Researcher: The target is a Mor transcription activator domain-containing protein from Gammaproteobacteria: MNIQTPAARSTDPIGSHLAADEINEDGSRHVQQALVAGYLEDAYKRGVIKRHRGVTSRELAAMYGEDRYMIARRLPELVTAKRAVQGPKEETRKCDISGRQCREWWPSERVMDLIDKGEA

The starting binder is a nanobody, numbered sequentially along its chain: QVQLQESGGGLVQAGGSLRLSCAASGTISNIRLTGWYRQAPGKEREFVAAITRNGFPAYADSVKGRFTISRDNAKNTVYLQMNSLKPEDTAVYYCAVQLRSPYSPRTSSYWGQGTQVTVSS

Predicted complex (target, then binder):
Amino acid sequence: MNIQTPAARSTDPIGSHLAADEINEDGSRHVQQALVAGYLEDAYKRGVIKRHRGVTSRELAAMYGEDRYMIARRLPELVTAKRAVQGPKEETRKCDISGRQCREWWPSERVMDLIDKGEA
Amino acid sequence: QVQLQESGGGLVQAGGSLRLSCAASGTISNIRLTGWYRQAPGKEREFVAAITRNGFPAYADSVKGRFTISRDNAKNTVYLQMNSLKPEDTAVYYCAVQLRSPYSPRTSSYWGQGTQVTVSS
Repeated sequence: MNIQTPAARSTDPIGSHLAADEINEDGSRHVQQALVAGYLEDAYKRGVIKRHRGVTSRELAAMYGEDRYMIARRLPELVTAKRAVQGPKEETRKCDISGRQCREWWPSERVMDLIDKGEA
Repeated sequence: QVQLQESGGGLVQAGGSLRLSCAASGTISNIRLTGWYRQAPGKEREFVAAITRNGFPAYADSVKGRFTISRDNAKNTVYLQMNSLKPEDTAVYYCAVQLRSPYSPRTSSYWGQGTQVTVSS
């Protein structure tokens, strides 16, 4: 992972020099990905996520007191990296938080296997 | 404005342990995440561990199981316990905090000056 301090952009809010010193977007994304993967793993360990019932992004955010937009952005990235699993498009579930039909998410198959064996 | 002071670095033999501290002062009520990052000579700075305001830890794969991040809220201090140290862990370790902004999706971060960790074989 490459962490660099980005230069301040001309469109940044007035008086926001500190925003230009943010952990650059790649570094912040990597930390957030580690957090979200951990939330999924922990939720599976606790029995909130089961192999046949995942969690929605809003439910995961509420469970860990996390920014729901961050969770929503990171989950697809984890799926691409094979660190999470997203349910089929046709198999949504009513979200306990929003009341809407939402796709479900799980930790990776490898993580679930390790937890089931007592090795995680 | 947040000031961060790292401490606890030093020279240790492979297999040994060190405990890094990151003490935060100033306007700290908006800290949502505190993390440790490291940079070895000739390499890019990399994520090591982080802990959320609620105490949930996250680790890079390379340190999981050997390093433990923790928080003492009374002292506004975050610790990184580093066990089973390897020469590959040699780096300058930086503490950084991410602040919450209620009016913007942008995040602000503050960095410490770094503390050297050297692991000899």

Where does it sit?

Modeller: On a mostly helical surface that includes the target's Val31, Ala34, Leu35 and Tyr39, beside a loop bearing Glu66. Nanobody framework residues Tyr37 and Phe47 rest on Val31, while CDR2 covers Leu35 and reaches the target's Tyr64. Every structure here, and every gain, loss or tie, is a computed estimate rather than a measurement. Each mutant is built on the best nanobody so far, the template.

Researcher: Take leucine in place of Phe56, whose CDR2 ring lies against the target's Gly38, Tyr39, Asp42 and Tyr64, and glycine in place of Ser108, which has no lasting contact from CDR3. Would this mutant improve on the template?

Modeller: No, a large predicted setback. No reliable binding position emerges. Leucine may cover that patch less well than a flat ring, though glycine could also loosen CDR3.

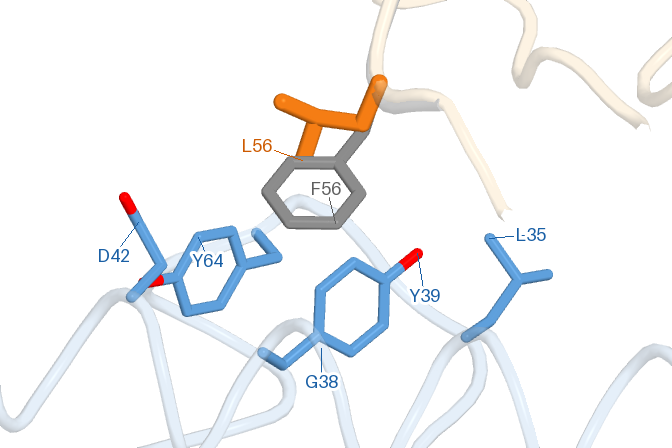
Leucine in place of Phe56, overlaid on the template's pose near target Leu35, Gly38, Tyr39, Asp42 and Tyr64, with the old side chain gray, the new orange and the target blue. In every panel, a dashed line is a polar contact in that particular model; the discussion ignores those that don't recur across predictions.

Researcher: Rate asparagine in place of Thr52, which leans on target Leu35 from CDR2, with alanine in place of Tyr103, a CDR3 residue lacking steady contact.

Modeller: Negative for predicted affinity. Asn52 hydrogen-bonds to target Tyr39, but the nanobody shifts and its Tyr37 leaves target Ile23. Either substitution could be responsible.

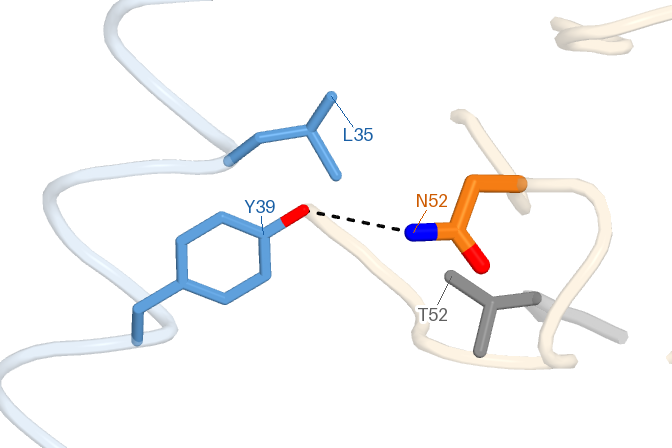
Asparagine in place of Thr52, with target Leu35 and Tyr39.

Researcher: Consider glutamine in place of Arg53, free of steady contact in CDR2, and serine in place of Arg106, which grazes target Glu22 from CDR3. Would binding be unaffected?

Modeller: Yes, essentially, in the prediction. Neither new residue holds the target, although the pose moves and the nanobody's Trp111 meets target Ala19. Both arginines seem dispensable.

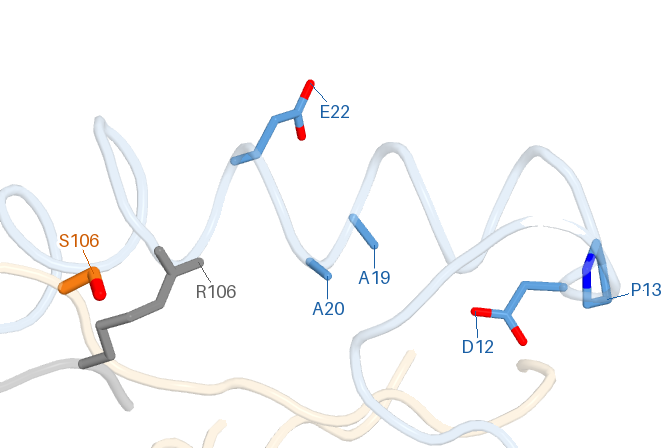
Serine in place of Arg106, with target Ala19, Ala20 and Glu22.

Researcher: Summarise the effect of tyrosine in place of Phe56, on its patch around target Tyr39, plus lysines in place of the peripheral Arg106 and Ser108.

Modeller: Greatly reduced predicted binding, with no dependable pose. The ring survives, so perhaps its added hydroxyl fits poorly, but the lysines cannot be excluded.

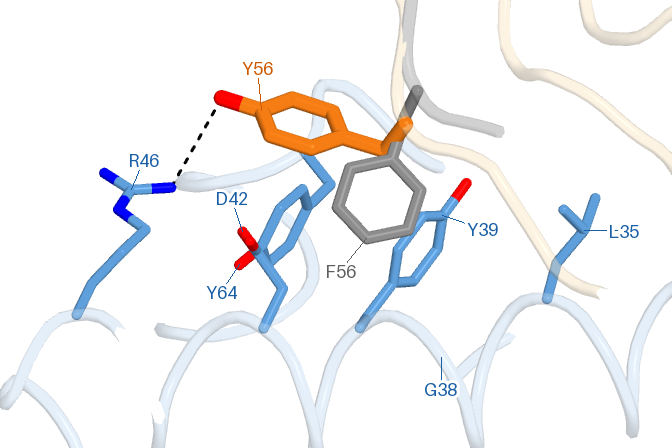
Tyrosine in place of Phe56, with target Tyr39, Asp42, Arg46 and Tyr64.

Researcher: Would we gain from glutamine in place of that same Phe56 and methionine in place of Ser109, which brushes target Asp21, Glu22 and Ile23 from CDR3?

Modeller: No, a severe predicted setback, and the placement becomes uncertain. A flexible polar side chain is probably a poor partner for the target's two tyrosines, though methionine may contribute.

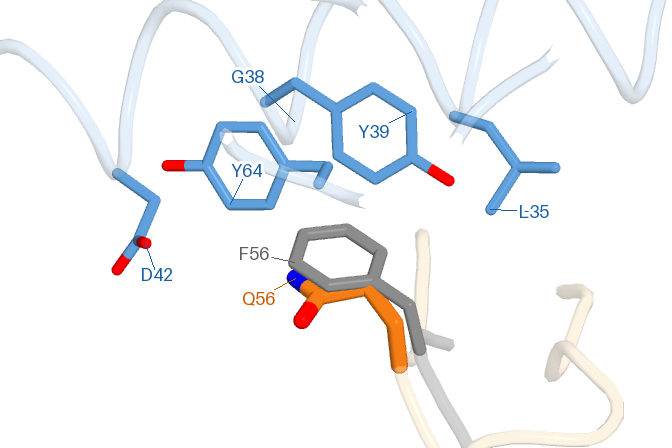
Glutamine in place of Phe56, with target Gly38, Tyr39, Asp42 and Tyr64.

Researcher: How do you rate tryptophan in place of Thr52, against target Leu35, with glutamine in place of Arg106, near target Glu22?

Modeller: Strongly negative, most likely: the modelled complex has no convincing arrangement. Since losing Arg106 was tolerated earlier, I suspect tryptophan is too bulky.

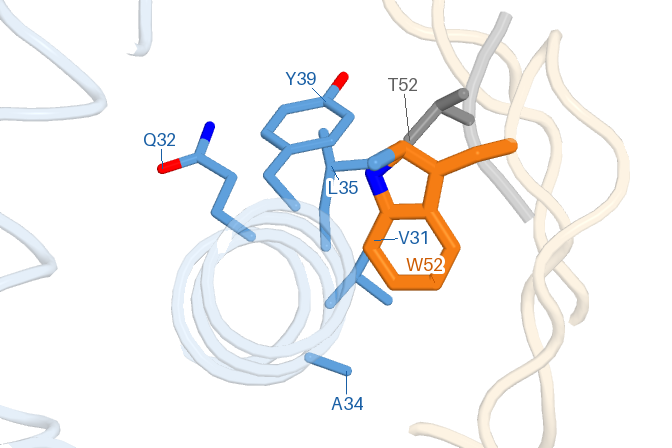
Tryptophan in place of Thr52, with target Val31, Leu35 and Tyr39.

Researcher: Now isoleucine in place of Thr52, on target Leu35, with histidine in place of Arg106 and lysine in place of Thr107, both skimming target Glu22. Is binding unaffected?

Modeller: No, it is predicted to drop. Ile52 still meets Leu35, but the pose shifts and neither new CDR3 residue holds the target. The contacts don't single out a cause.

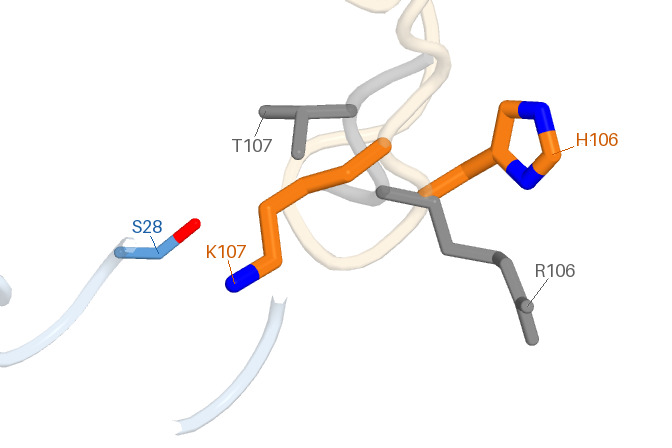
Histidine and lysine in place of Arg106 and Thr107, near target Ser28, with the template overlaid on the new pose.

Researcher: What follows from valine in place of Leu33, a CDR1 residue lightly touching target Val31 and Leu35, and leucine in place of Thr52, also on Leu35?

Modeller: Sharply reduced predicted binding, without a trustworthy pose. Both positions face Leu35, so reshaping them together may spoil the fit even though the new side chains are hydrophobic.

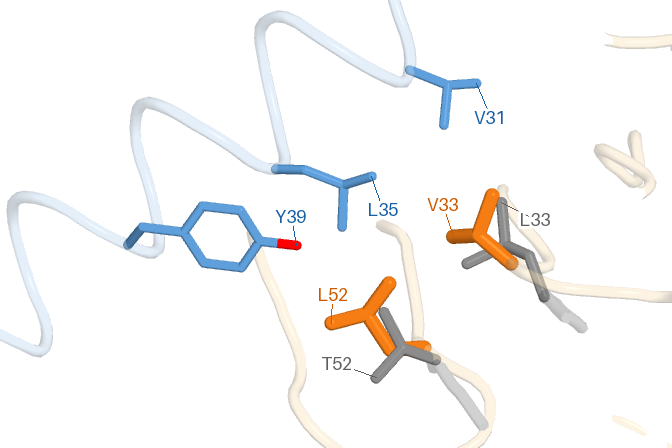
Leucine in place of Thr52 and valine in place of Leu33, with target Val31, Leu35 and Tyr39.

Researcher: Take glutamine in place of Ala50, just reaching target Val31 from CDR2; proline in place of Asn54, hydrogen-bonded to target Tyr64's backbone; and tyrosine in place of the unengaged Ser108. An improvement?

Modeller: No, a major predicted setback, leaving the pose unresolved. Proline cannot donate that hydrogen bond and glutamine may crowd Val31, but the effects are inseparable.

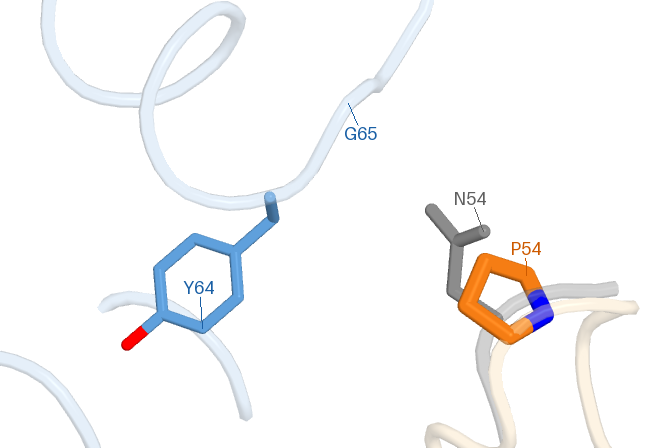
Proline in place of Asn54, overlaid on the template's pose, with target Tyr64 and Gly65.

Researcher: Rate glutamates in place of Leu33, beside target Val31 and Leu35, and Ser109, beside target Asp21 to Ile23.

Modeller: Strongly negative for predicted affinity, with no credible docking. One charge would face hydrophobic residues and the other acidic ones, both plausibly unfavorable.

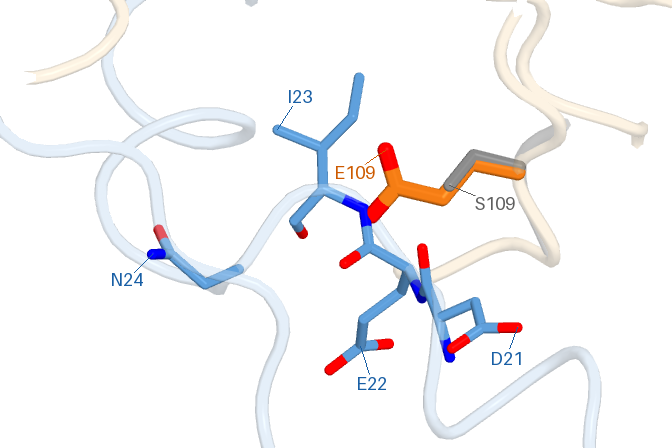
Glutamate in place of Ser109, overlaid on the template's pose, with target Asp21, Glu22, Ile23 and Asn24.

Researcher: Consider tyrosine in place of Arg32, CDR1's salt bridge to target Glu66; arginine in place of Leu33, near target Leu35; and isoleucine in place of the unengaged Ser108. Would binding hold steady?

Modeller: No, it is predicted to drop steeply, and no pose is convincing. Tyrosine cannot form the salt bridge, and arginine brings charge toward a hydrophobic patch; either may matter.

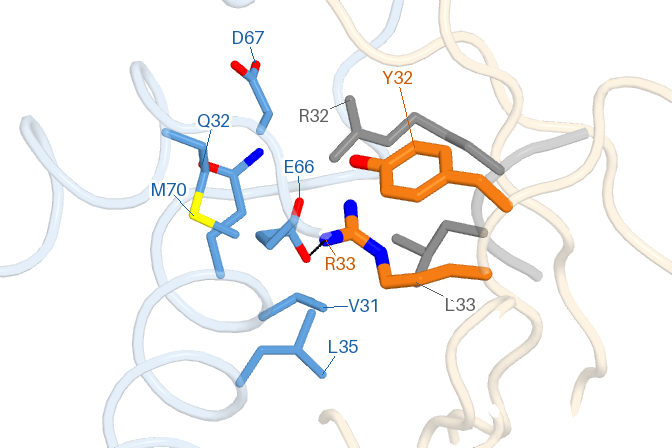
Arginine in place of Leu33 and tyrosine in place of Arg32, with target Val31, Leu35, Glu66 and Asp67.

Researcher: Summarise glutamine in place of Arg53 with glycine in place of CDR3's Pro105. Neither original steadily touches the target.

Modeller: Enhanced predicted binding, so this becomes the template. Neither replacement makes steady contact either. The nanobody shifts, and its Tyr37 and Trp111 leave target Ile23. Glycine may let CDR3 relax, but the contacts don't explain the gain.

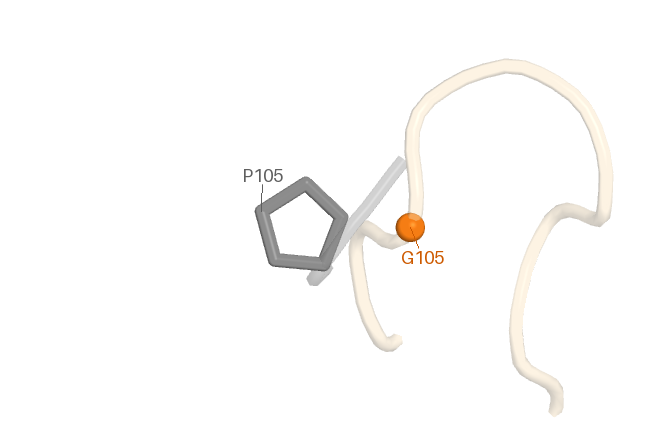
Glycine in place of Pro105, with no target residue close enough to show.

Researcher: Would we improve on it with alanine in place of Leu33, now resting on target Val31, and phenylalanine in place of Gln98, which grazes target Ser28 from CDR3?

Modeller: No, a large predicted setback, with no secure placement. Shrinking residue 33 may remove support that the new ring does not replace here.

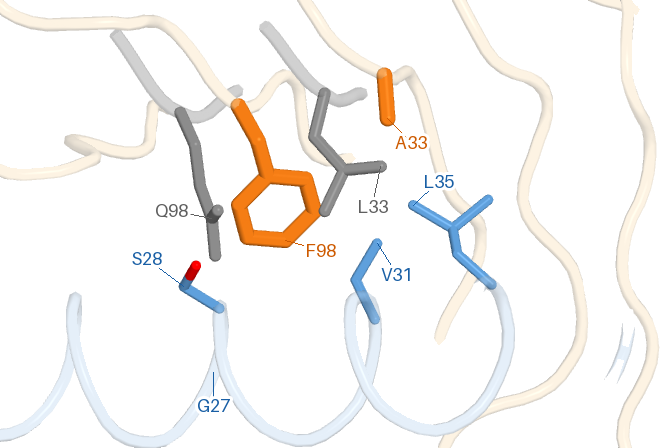
Phenylalanine in place of Gln98 and alanine in place of Leu33, with target Gly27, Ser28, Val31 and Leu35.

Researcher: Rate those same two substitutions together with asparagine in place of Thr52, on target Leu35.

Modeller: Positive for predicted affinity, and all three carry forward. Asn52 keeps the Leu35 contact and hydrogen-bonds to target Tyr39. Phe98 covers target Gly27, Ser28 and Val31, while Ala33 only brushes Val31 and Leu35. In the shifted pose, the nanobody's Tyr37 hydrogen-bonds to Gly27's backbone and its Ala50 settles on Val31, though its Tyr110 leaves target His17.

Asn52 alone separates this mutant from the previous one, so it makes the difference here, perhaps by anchoring CDR2. Its earlier loss alongside Ala103 suggests that its value depends on the other substitutions.

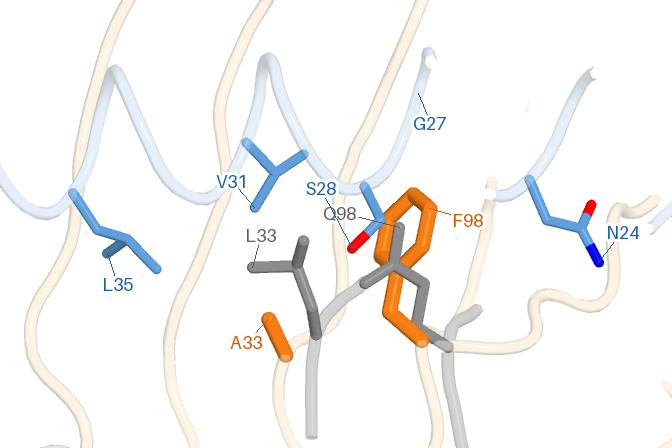
Phenylalanine in place of Gln98 and alanine in place of Leu33, with target Asn24, Gly27, Ser28, Val31 and Leu35.

Researcher: Take threonine in place of Ile28, without steady contact in CDR1, and asparagine in place of Ala33, at the edge of target Val31 and Leu35. Is binding unaffected?

Modeller: No, it is predicted to rise, making this the template. Asn33 lies against Leu35, while Thr28 stays unengaged. The nanobody's Arg32 gains target Asp67, Ala50 gains Leu35, and Gln53 hydrogen-bonds to target Gly65's backbone. Its Lys64 loses a salt bridge to target Glu41, and Thr107 leaves target Ser28. Asparagine may fill space without adding charge, though threonine could share the credit.

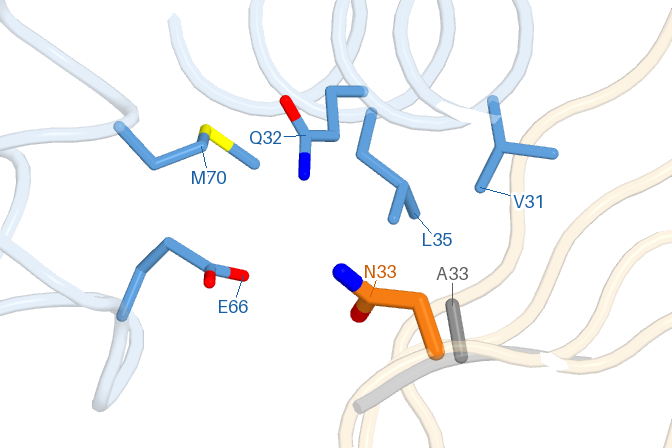
Asparagine in place of Ala33, with target Val31, Gln32, Leu35, Glu66 and Met70.

Researcher: Summarise alanine in place of Asn33, on target Leu35, with asparagine in place of Phe98, over target Gly27, Ser28 and Val31.

Modeller: Reduced predicted binding. Ala33 makes only glancing contact, and Asn98 retains just Ser28. The nanobody's Ser109 gains a backbone hydrogen bond to target Asn24, but Arg32 loses Asp67 and Gln53 loses Gly65. Both smaller side chains probably leave the helix less well covered.

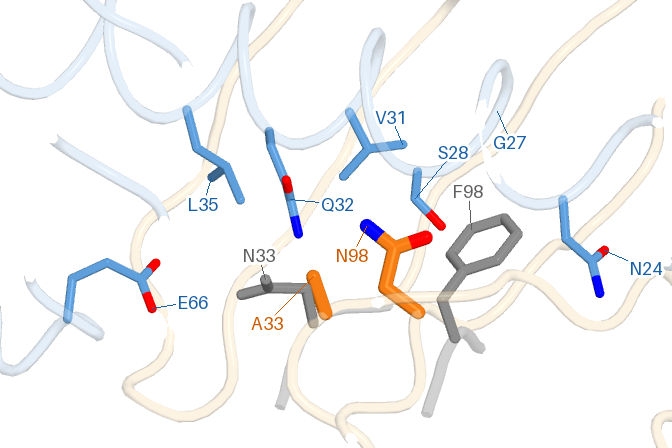
Asparagine in place of Phe98 and alanine in place of Asn33, with target Gly27, Ser28, Val31 and Leu35.

Researcher: Which design is best overall?

Modeller: The one carrying Thr28, Asn33, Asn52, Gln53, Phe98 and Gly105, predicted to be far better than the start, with a confidently modelled interface: QVQLQESGGGLVQAGGSLRLSCAASGTTSNIRNTGWYRQAPGKEREFVAAINQNGFPAYADSVKGRFTISRDNAKNTVYLQMNSLKPEDTAVYYCAVFLRSPYSGRTSSYWGQGTQVTVSS

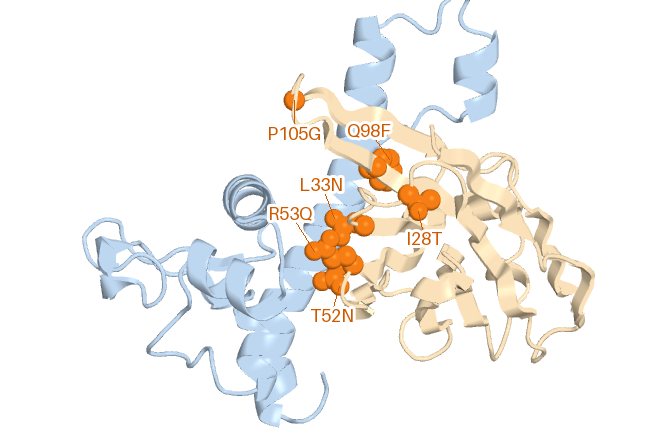
The whole final complex, target pale blue and nanobody pale orange, with side chains that differ from the start as orange spheres.

Researcher: What does this target want from a binder?

Modeller: The predictions favor close coverage of its helix from Gly27 to Asp42. The nanobody supplies aromatic rings at 37, 47 and 98 around target Val31, small alanines at 50 and 58, and phenylalanine at 56 against target Tyr39 and Tyr64. Compact, neutral asparagines suit 33 and 52 beside target Leu35, the latter also bonding to Tyr39. At the target's loop, keep the nanobody's Arg32 for Glu66, and its Gln53 and Asn54 for backbone hydrogen bonds.

The predictions disfavor replacing Phe56, large hydrophobic residues at 52, charge at 33 and proline at 54. Each was seen only alongside other substitutions, so judge combinations: a side chain that loses in one setting can help in another.